An exposed protein strand poses a chemical problem with two sides. Its backbone needs hydrogen-bond partners, while the greasy side chains around it need shelter from water. Our target, an endonuclease/exonuclease/phosphatase domain-containing protein from the BOP clade, presents such a strand beside a broad hydrophobic surface. An 80-residue minibinder meets it with a strand of its own and two helices. All structures and binding effects here are computed estimates, untested by experiment.

Target sequence: MNCLSWNCRGGGNVATVRDLCALVRAHNPLIVFLCETRQKCDRMKRLCSRLGLKGFAGSDSDGFSGGLALFWHESLFGYSGN

Starting binder: MKQIKIILADENGKIYRVKVSMDENDSGLSIIIEVMKSYYKYFLPSLPKKARKKKKKELAKILKEVEEQFNLEVVEKLLN

This is the structural model for those sequences.
């Protein structure tokens, strides 16, 4: 099982989103955790469909720093570790 | 024991690969917590003290939101 965590320094940037999508395709992670998005979580939530991950939780940036976005695959809701 | 692979990428695109062993009974929520802990544990010391404290509070808030979503999903499936 693969998980991805990335300090992306601006999750609204087109180049950053492209690179994120490449990492997701390469590793097929069930969880993606982004730090320093510098975006509102509503904007980051829009990436769910591009990443193929239905679960989302996030924290807004103040515009200069911060911002967290967490995405997870819906299969984790029933995951037991068996 | 089960292993999860965490791929950490810093702001410069440098990749770190970490394997974490977890108990068989660990839940999907436990995996999410481990991913978040691993990233902040690895990069948290590089932040100013005030920023570290703020990030820890944000992490706790996000975990409560995640836990609530896990509980609601289970309830909604039982009611359908």
């Amino acid at each position: 099982m693969n998980c991805l965590s990335w300090n992306c320094r601006g999750g609204g940037n087109v180049a950053t989103v492209r690179d994120l999508c490449a990492l997701v395709r390469a590793h097929n992670p069930l969880i993606v955790f982004l730090c320093e998005t510098r975006q509102k979580c509503d904007r980051m939530k829009r990436l769910c469909s591009r990443l193929g991950l239905k679960g989302f939780a996030g924290s807004d940036s103040d515009g200069f720093s911060g911002g967290l976005a967490l995405f997870w695959h819906e299969s984790l809701f029933g995951y037991s570790g068996n | 024991m089960k292993q999860i692979k965490i791929i950490l990428a810093d702001e410069n695109g440098k990749i770190y690969r970490v394997k974490v062993s977890m108990d068989e009974n660990d839940s999907g929520l436990s995996i999410i917590i481990e991913v978040m802990k691993s990233y902040y544990k690895y990069f948290l010391p590089s932040l100013p003290k005030k920023a570290r404290k703020k990030k820890k509070k944000e992490l706790a808030k996000i975990l409560k939101e995640v836990e609530e979503q896990f509980n609601l999903e289970v309830v909604e499936k039982l009611l359908n």

Each mutation is made in the binder, and each mutant is compared with the baseline, the best design so far.

## Mutant 1: Glu11, Gln69 and Phe70

Glu11 to Asp shortens a loop residue touching target Asn7 and Arg9. In the second helix, Gln69 to Asp and Phe70 to Asp replace residues lying against target Trp72 and its surroundings. If all three are applied, binding is predicted to stay about flat.

Asp11 forms a salt bridge with Arg9, while the other new aspartates find no steady partner. Either gains offset losses, or these contacts matter little.

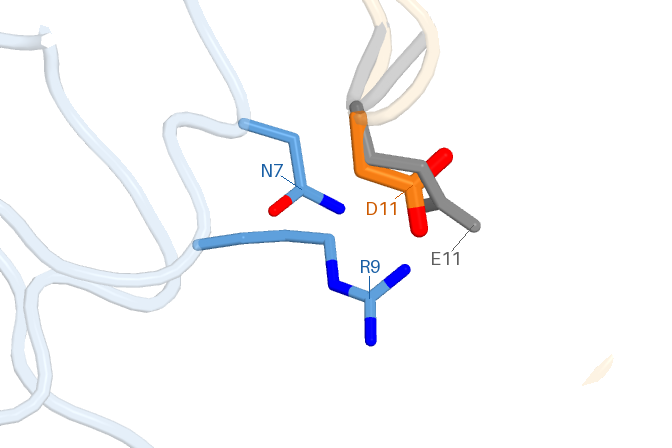
Glu11 to Asp near target Asn7 and Arg9, with the old side chain gray, the new one orange and target residues blue. The close-ups each come from a single predicted structure, whose polar contacts are dashed; a bond that most other predictions lack is treated as absent in the text.

## Mutant 2: Leu8

Leu8 to Ala trims a strand residue that only grazes target Ser5. The variant's modeled affinity is about the same as the baseline's.

Alanine settles against Ser5, suggesting that leucine's extra bulk contributes little.

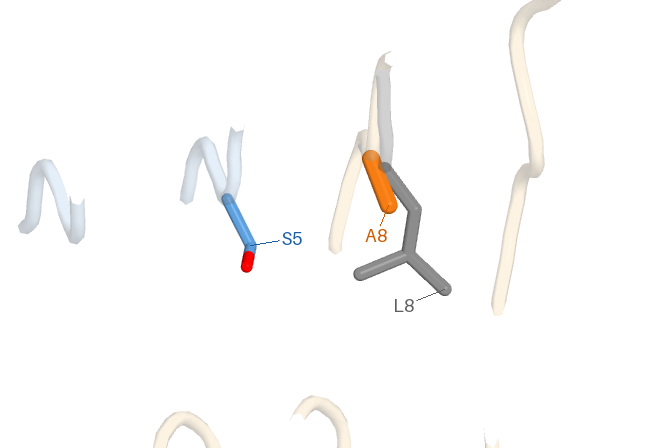
Leu8 to Ala beside target Ser5.

## Mutant 3: Glu24

Glu24 to Pro stiffens a loop that brushes the target's tail, Ser80 to Asn82. Engineered into the baseline, the mutation preserves predicted binding.

The backbone at Pro24 hydrogen-bonds with target Gly81 and Asn82. Holding a chain end, which is probably mobile, seems to earn little.

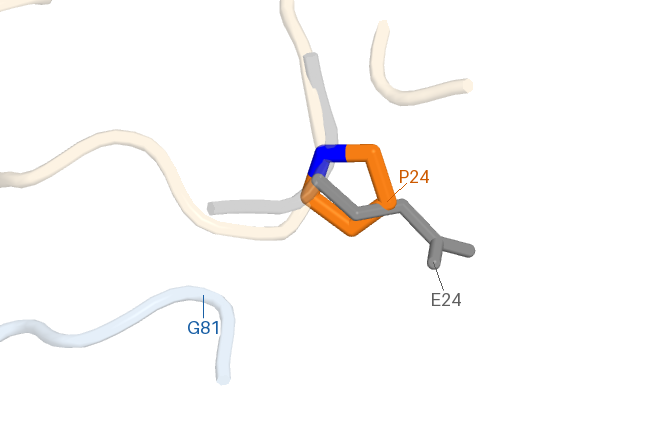
Glu24 to Pro beside target Gly81.

## Mutant 4: Ala9

Ala9 to Ile enlarges a strand residue that touches target Trp6 and pairs through its backbone with Ser5 and Asn7. With this mutation, predicted binding goes up sharply.

Isoleucine keeps the pairing and the Trp6 contact while reaching target Leu4 and Leu23. It likely fills a hydrophobic space that alanine's methyl group left open, and its branched shape suits a strand. This mutant becomes the baseline.

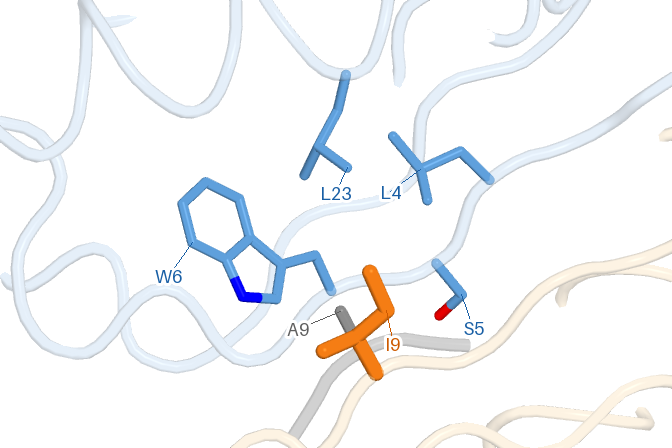
Ala9 to Ile among target Leu4, Ser5, Trp6 and Leu23.

## Mutant 5: Lys5, Asp26 and Leu59

Lys5 to Pro alters a strand residue paired with target Met1 and Cys3. It comes with Asp26 to Pro, in the loop bonded to target Gly81, and Leu59 to Glu, where the second helix meets target Phe33. The variant's computed affinity is far lower than the baseline's.

Pro5, which has no backbone NH, loses the hydrogen bond to Met1. Glu59 gives up Phe33 and brings charge to a greasy surface, while Pro26 keeps its bond. Either loss could be responsible.

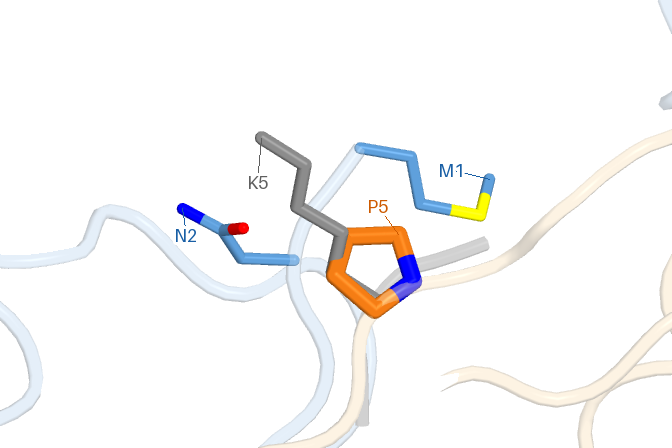
Lys5 to Pro beside target Met1 and Asn2.

## Mutant 6: Ile9, Glu11 and Lys55

Ile9 to Arg replaces the residue nestled among target Leu4, Trp6 and Leu23. Glu11 to Tyr and Lys55 to Ser change residues touching target Asn7 and Arg9, and target Leu68, respectively. Together, the mutations greatly loosen predicted binding.

Arg9 of the binder stays paired and touches Trp6, but loses the leucines. Tyr11 shifts to target Glu36, and Ser55 makes no lasting contact. Charge at the hydrophobic site is a plausible cause, though it is not isolated here.

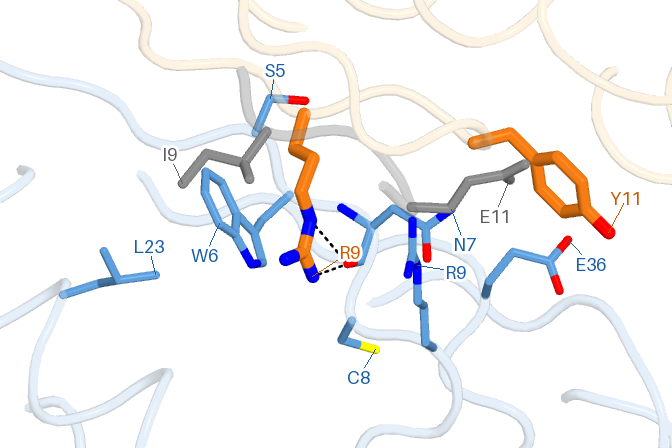
Ile9 to Arg and Glu11 to Tyr, with target Trp6, Asn7, Arg9, Leu23 and Glu36.

## Mutant 7: Glu11, Ile62 and Glu65

Glu11 to Asp returns beside target Asn7 and Arg9. With it come Ile62 to Lys, at a helix residue resting on target Gly58, Ser59 and Leu68, and Glu65 to Pro, which lies loosely near target Ala57 and Gly58. If these are applied, binding is expected to fall steeply.

Asp11 stays against its neighbors, but Lys62 only skims the surface. Losing a hydrophobic contact and putting proline in a helix are both credible explanations.

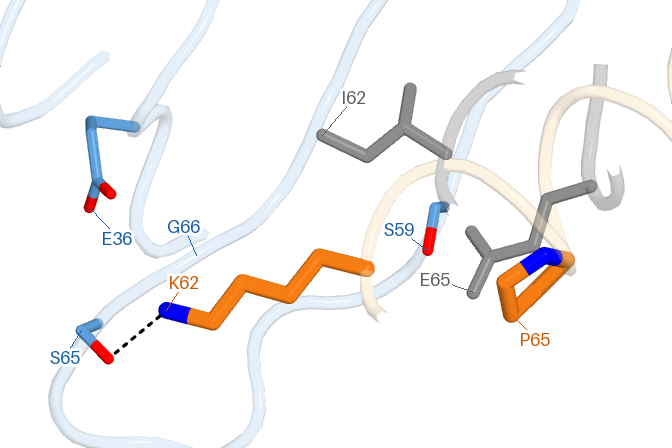
Ile62 to Lys and Glu65 to Pro near target Glu36, Ser59, Ser65 and Gly66, with the old binder laid onto the new pose.

## Mutant 8: Phe70

Phe70 to Tyr adds a hydroxyl to the ring touching target Trp72, Leu76 and Phe77. Modeled affinity appears about the same as the baseline's.

Tyrosine retains only Phe77, while binder Ile31 picks up Leu76. As mutant 1 hinted, the original ring's contacts seem dispensable.

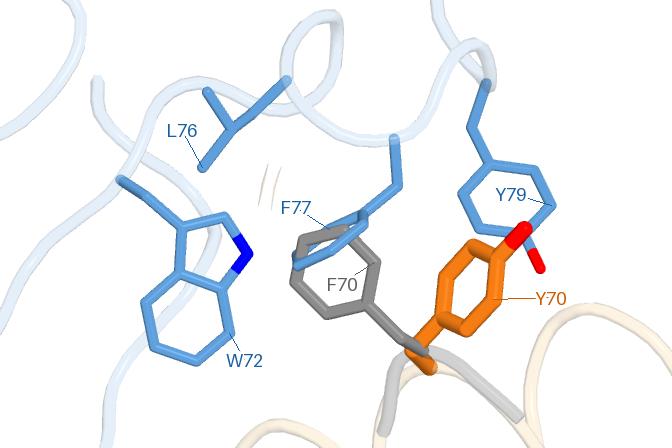
Phe70 to Tyr near target Trp72, Leu76, Phe77 and Tyr79.

## Mutant 9: Phe43

Phe43 to Trp enlarges a ring in the first helix that rests on target Cys35. Built into the baseline, the mutation loosens predicted binding.

Tryptophan makes only glancing contact with Cys35 and Ser5, and binder Ile4 and Ile6 lose their packing on the target strand. The larger ring probably fits this spot poorly.

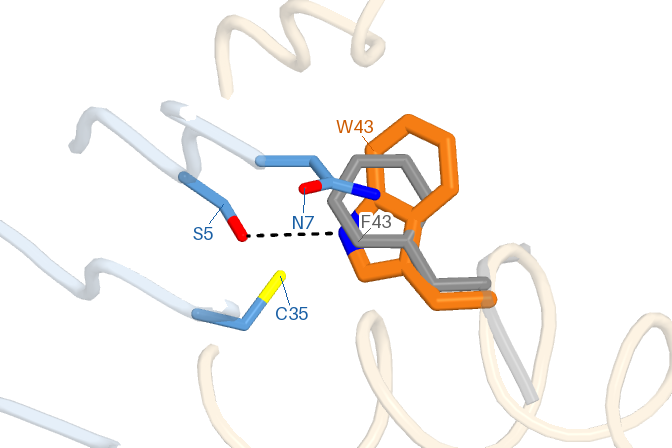
Phe43 to Trp near target Ser5, Asn7 and Cys35.

## Mutant 10: Leu8, Glu11 and Lys77

Leu8 to Met changes the residue against target Ser5, Glu11 to Gly removes the side chain touching target Asn7 and Arg9, and Lys77 to Tyr alters one just within reach of target Gly78. With all three in place, predicted binding stays about level.

Met8 still meets Ser5, Gly11 keeps a backbone bond to Arg9, and Tyr77 finds no regular partner. The glutamate side chain appears to be optional.

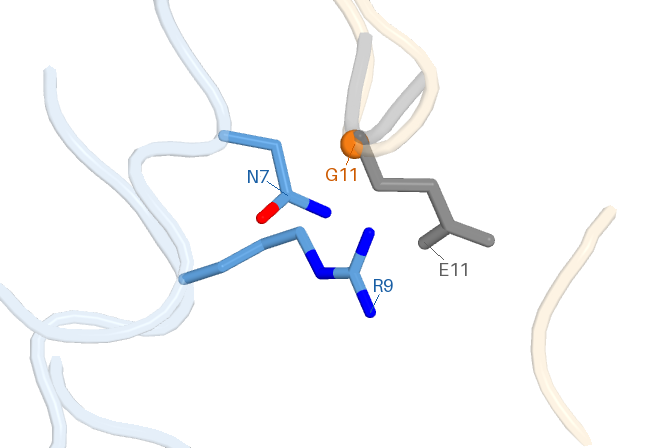
Glu11 to Gly beside target Asn7 and Arg9.

## Mutant 11: Lys5

Lys5 to Trp puts a bulky ring on the residue whose backbone pairs with target Met1 and Cys3. This variant's computed affinity is lower than the baseline's.

The pairing survives, but the ring gains no contact, and neighboring binder Ile6 slips off Cys3. The bulk may disturb the strand's fit while giving nothing back.

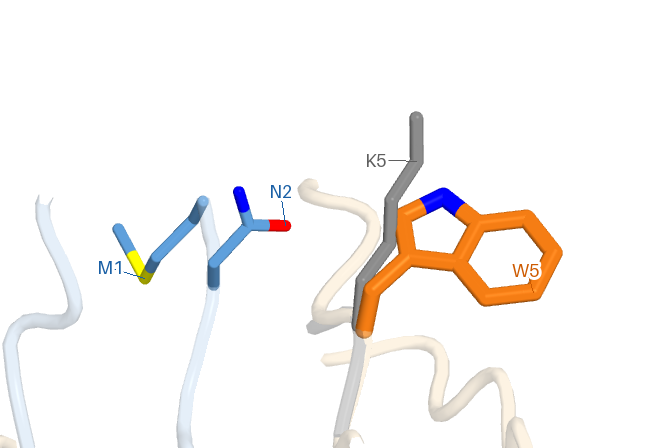
Lys5 to Trp beside target Met1 and Asn2.

## Mutant 12: Asp26

Asp26 to Phe makes the loop residue bonded to target Gly81 aromatic. Introduced into the baseline, the mutation preserves modeled binding.

Phenylalanine keeps the backbone bond and leans on target Tyr79 and Gly81. Once again, extra contact with the tail brings no evident reward.

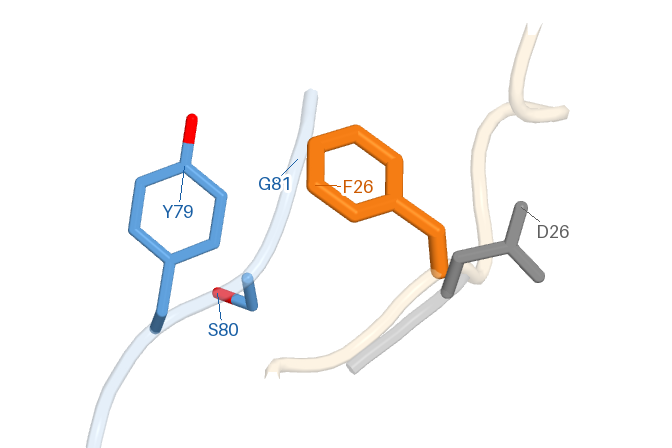
Asp26 to Phe beside target Tyr79, Ser80 and Gly81.

## Mutant 13: Asp10

Asp10 to Glu lengthens an acid at the end of the binder strand, in faint contact with target Asn7. If this mutation is applied, predicted binding drops sharply.

Glu10 touches and hydrogen-bonds to target Trp6, but farther along, binder Lys5 loses its backbone bonds to Met1 and Cys3. One extra methylene seems to upset the strand pairing, perhaps because the shorter aspartate helps shape the adjoining turn.

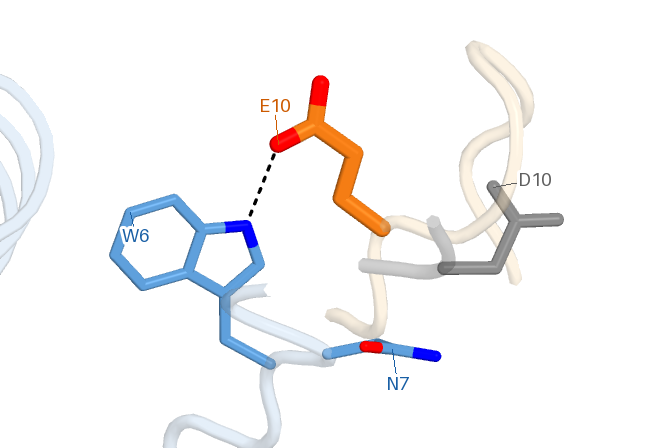
Asp10 to Glu beside target Trp6 and Asn7.

## Mutant 14: Ile9

Ile9 to Tyr offers an aromatic ring to the site formed by target Leu4, Trp6 and Leu23. The variant's predicted affinity roughly matches the baseline's.

Tyrosine reaches the same residues and keeps the backbone pairing. The site apparently accepts different shapes, provided there is enough nonpolar surface to cover it.

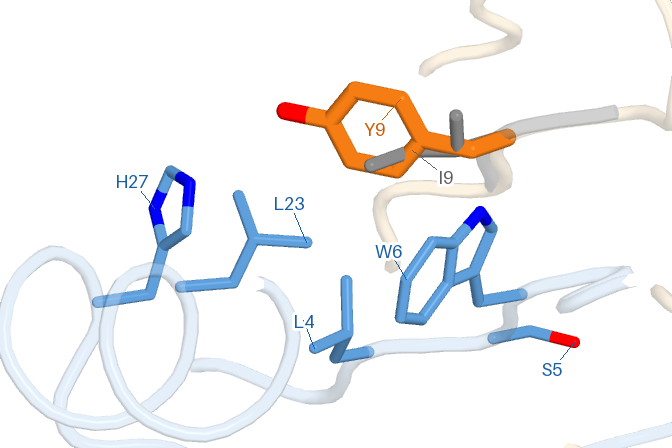
Ile9 to Tyr among target Leu4, Ser5, Trp6, Leu23 and His27.

## Mutant 15: Lys2, Lys5 and Phe70

Lys2 to Asn shortens a residue touching target Tyr79, and Lys5 to Gln neutralizes the one paired with target Met1 and Cys3. Phe70 to Asp removes the ring from target Trp72, Leu76 and Phe77. Engineered in together, they leave computed binding essentially intact.

Binder Asn2 has no steady contact, Gln5 stays paired and adds a hydrogen bond to target Asn2, and Asp70 touches only Phe77. Polar side chains seem acceptable at all three positions.

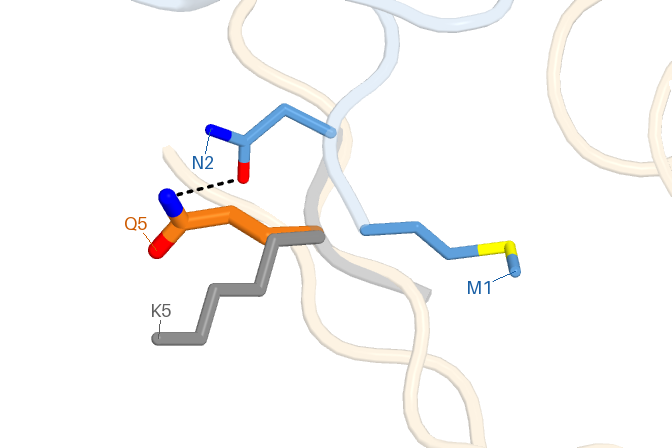
Lys5 to Gln beside target Met1 and Asn2.

## Mutant 16: Tyr39

Tyr39 to Trp widens a ring in the first helix that covers target Phe33 and Cys35. With this mutation, binding is predicted to go down.

Tryptophan keeps those partners, but binder Val35 loses Phe33 and binder Phe43 loses Cys35. The larger ring probably crowds its helix neighbors off the target.

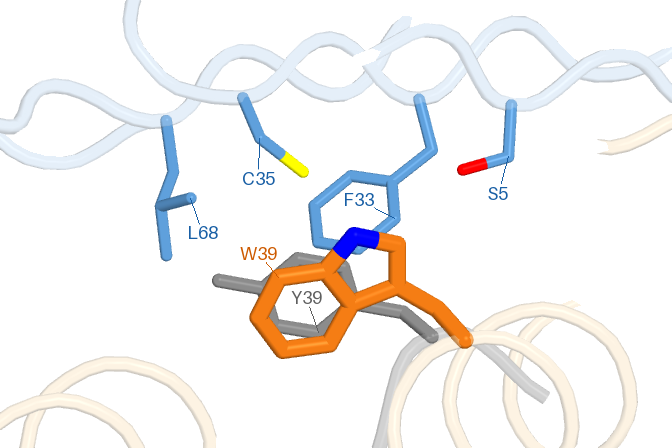
Tyr39 to Trp among target Ser5, Phe33, Cys35 and Leu68.

## Mutant 17: Ile6

Ile6 to Tyr swaps a branched strand residue lying against target Cys3 for an aromatic one. Modeled affinity is far lower than the baseline's.

Tyrosine still touches Cys3, yet binder Val35 and Phe43 lose their target contacts, as does Glu58, which had bonded to target Ser59. The ring may act as a wedge that shifts the helices.

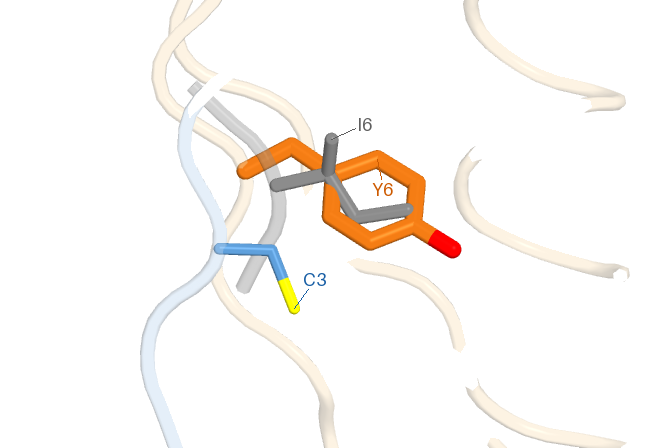
Ile6 to Tyr beside target Cys3.

## Mutant 18: Lys5, Ile7 and Phe70

Lys5 to Asn changes the residue paired with target Met1 and Cys3. Ile7 to Thr alters one that pairs with target Cys3 and Ser5 and touches Leu4 and His27, while Phe70 to Gln replaces the ring on target Trp72, Leu76 and Phe77. Engineered into the baseline, the set tightens predicted binding.

Asn5 and Thr7 keep their predecessors' contacts, and Gln70 retains Phe77. The pairing now extends to binder Gln3, which bonds to target Met1. That longer seam may explain the gain, and threonine preserves the branching that strands favor, but no single mutation can be credited. All three enter the baseline.

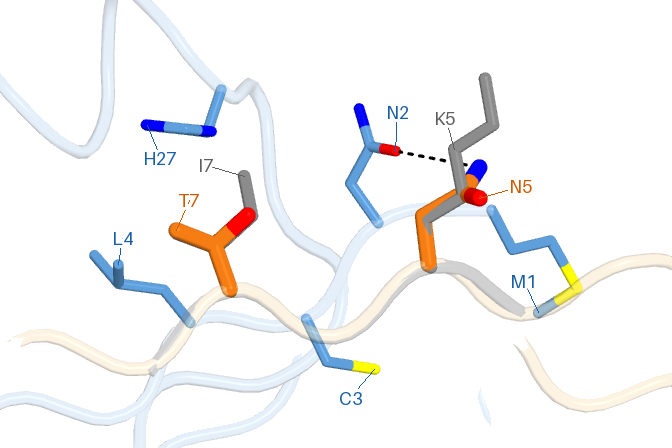
Ile7 to Thr and Lys5 to Asn along target Met1, Asn2, Cys3, Leu4 and His27.

## Mutant 19: Gln3

Gln3 to Lys adds charge to the residue whose backbone bonds to target Met1. If it is applied, binding is expected to stay flat.

The bond persists, presumably because it does not depend on the side chain.

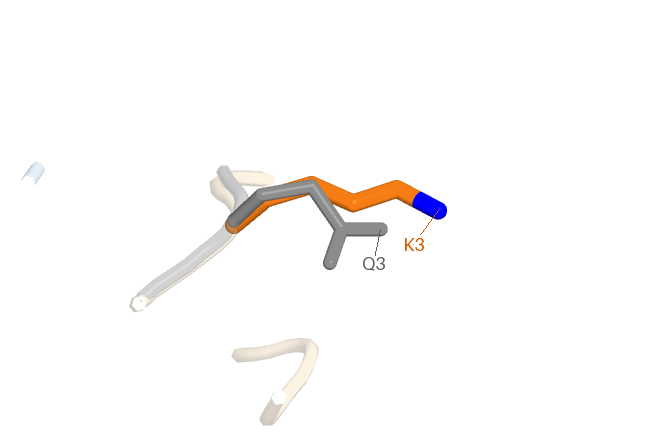
Gln3 to Lys, with no target residue close enough to be drawn.

## What this target wants

The best design is mutant 18, which carries Ala9 to Ile, Lys5 to Asn, Ile7 to Thr and Phe70 to Gln. It is predicted to bind far better than the starting binder, with a confidently modeled interface.

Final binder: MKQINITLIDENGKIYRVKVSMDENDSGLSIIIEVMKSYYKYFLPSLPKKARKKKKKELAKILKEVEEQQNLEVVEKLLN

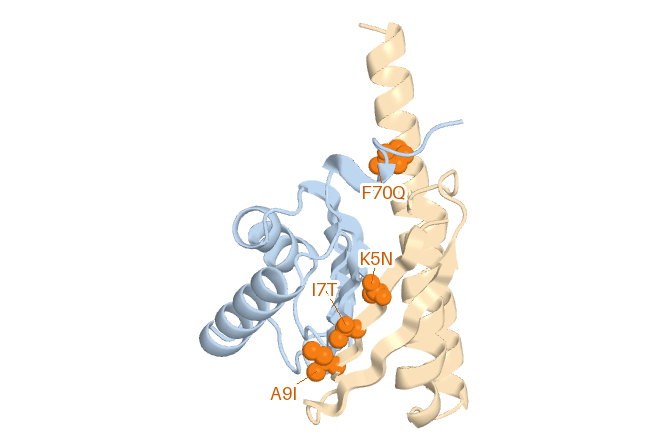
The final complex, with the target pale blue, the binder pale orange and side chains that differ from the start as orange spheres.

The predictions favor an unbroken backbone pairing between binder positions 3, 5, 7 and 9 and the target strand from Met1 to Asn7. Position 9 needs a substantial, largely nonpolar side chain, Ile or Tyr, to cover target Leu4, Trp6 and Leu23. Position 5 accepts polar residues and position 7 accepts Thr, while Ile6 and Asp10 are best kept.

On the binder's helices, the predictions favor keeping Tyr39 and Phe43 over target Cys35, and probably Leu59 and Ile62 against target Phe33 and Leu68, although those two were changed only in combinations. Position 70 can be polar, and extra contact with the target's tail offers little.

The main thing to avoid is excess bulk: Trp at binder positions 5, 39 or 43, Tyr at 6, and even Glu at 10. Less certainly, the predictions also argue against proline in the paired strand or second helix, and against charge at positions 9, 59 and 62.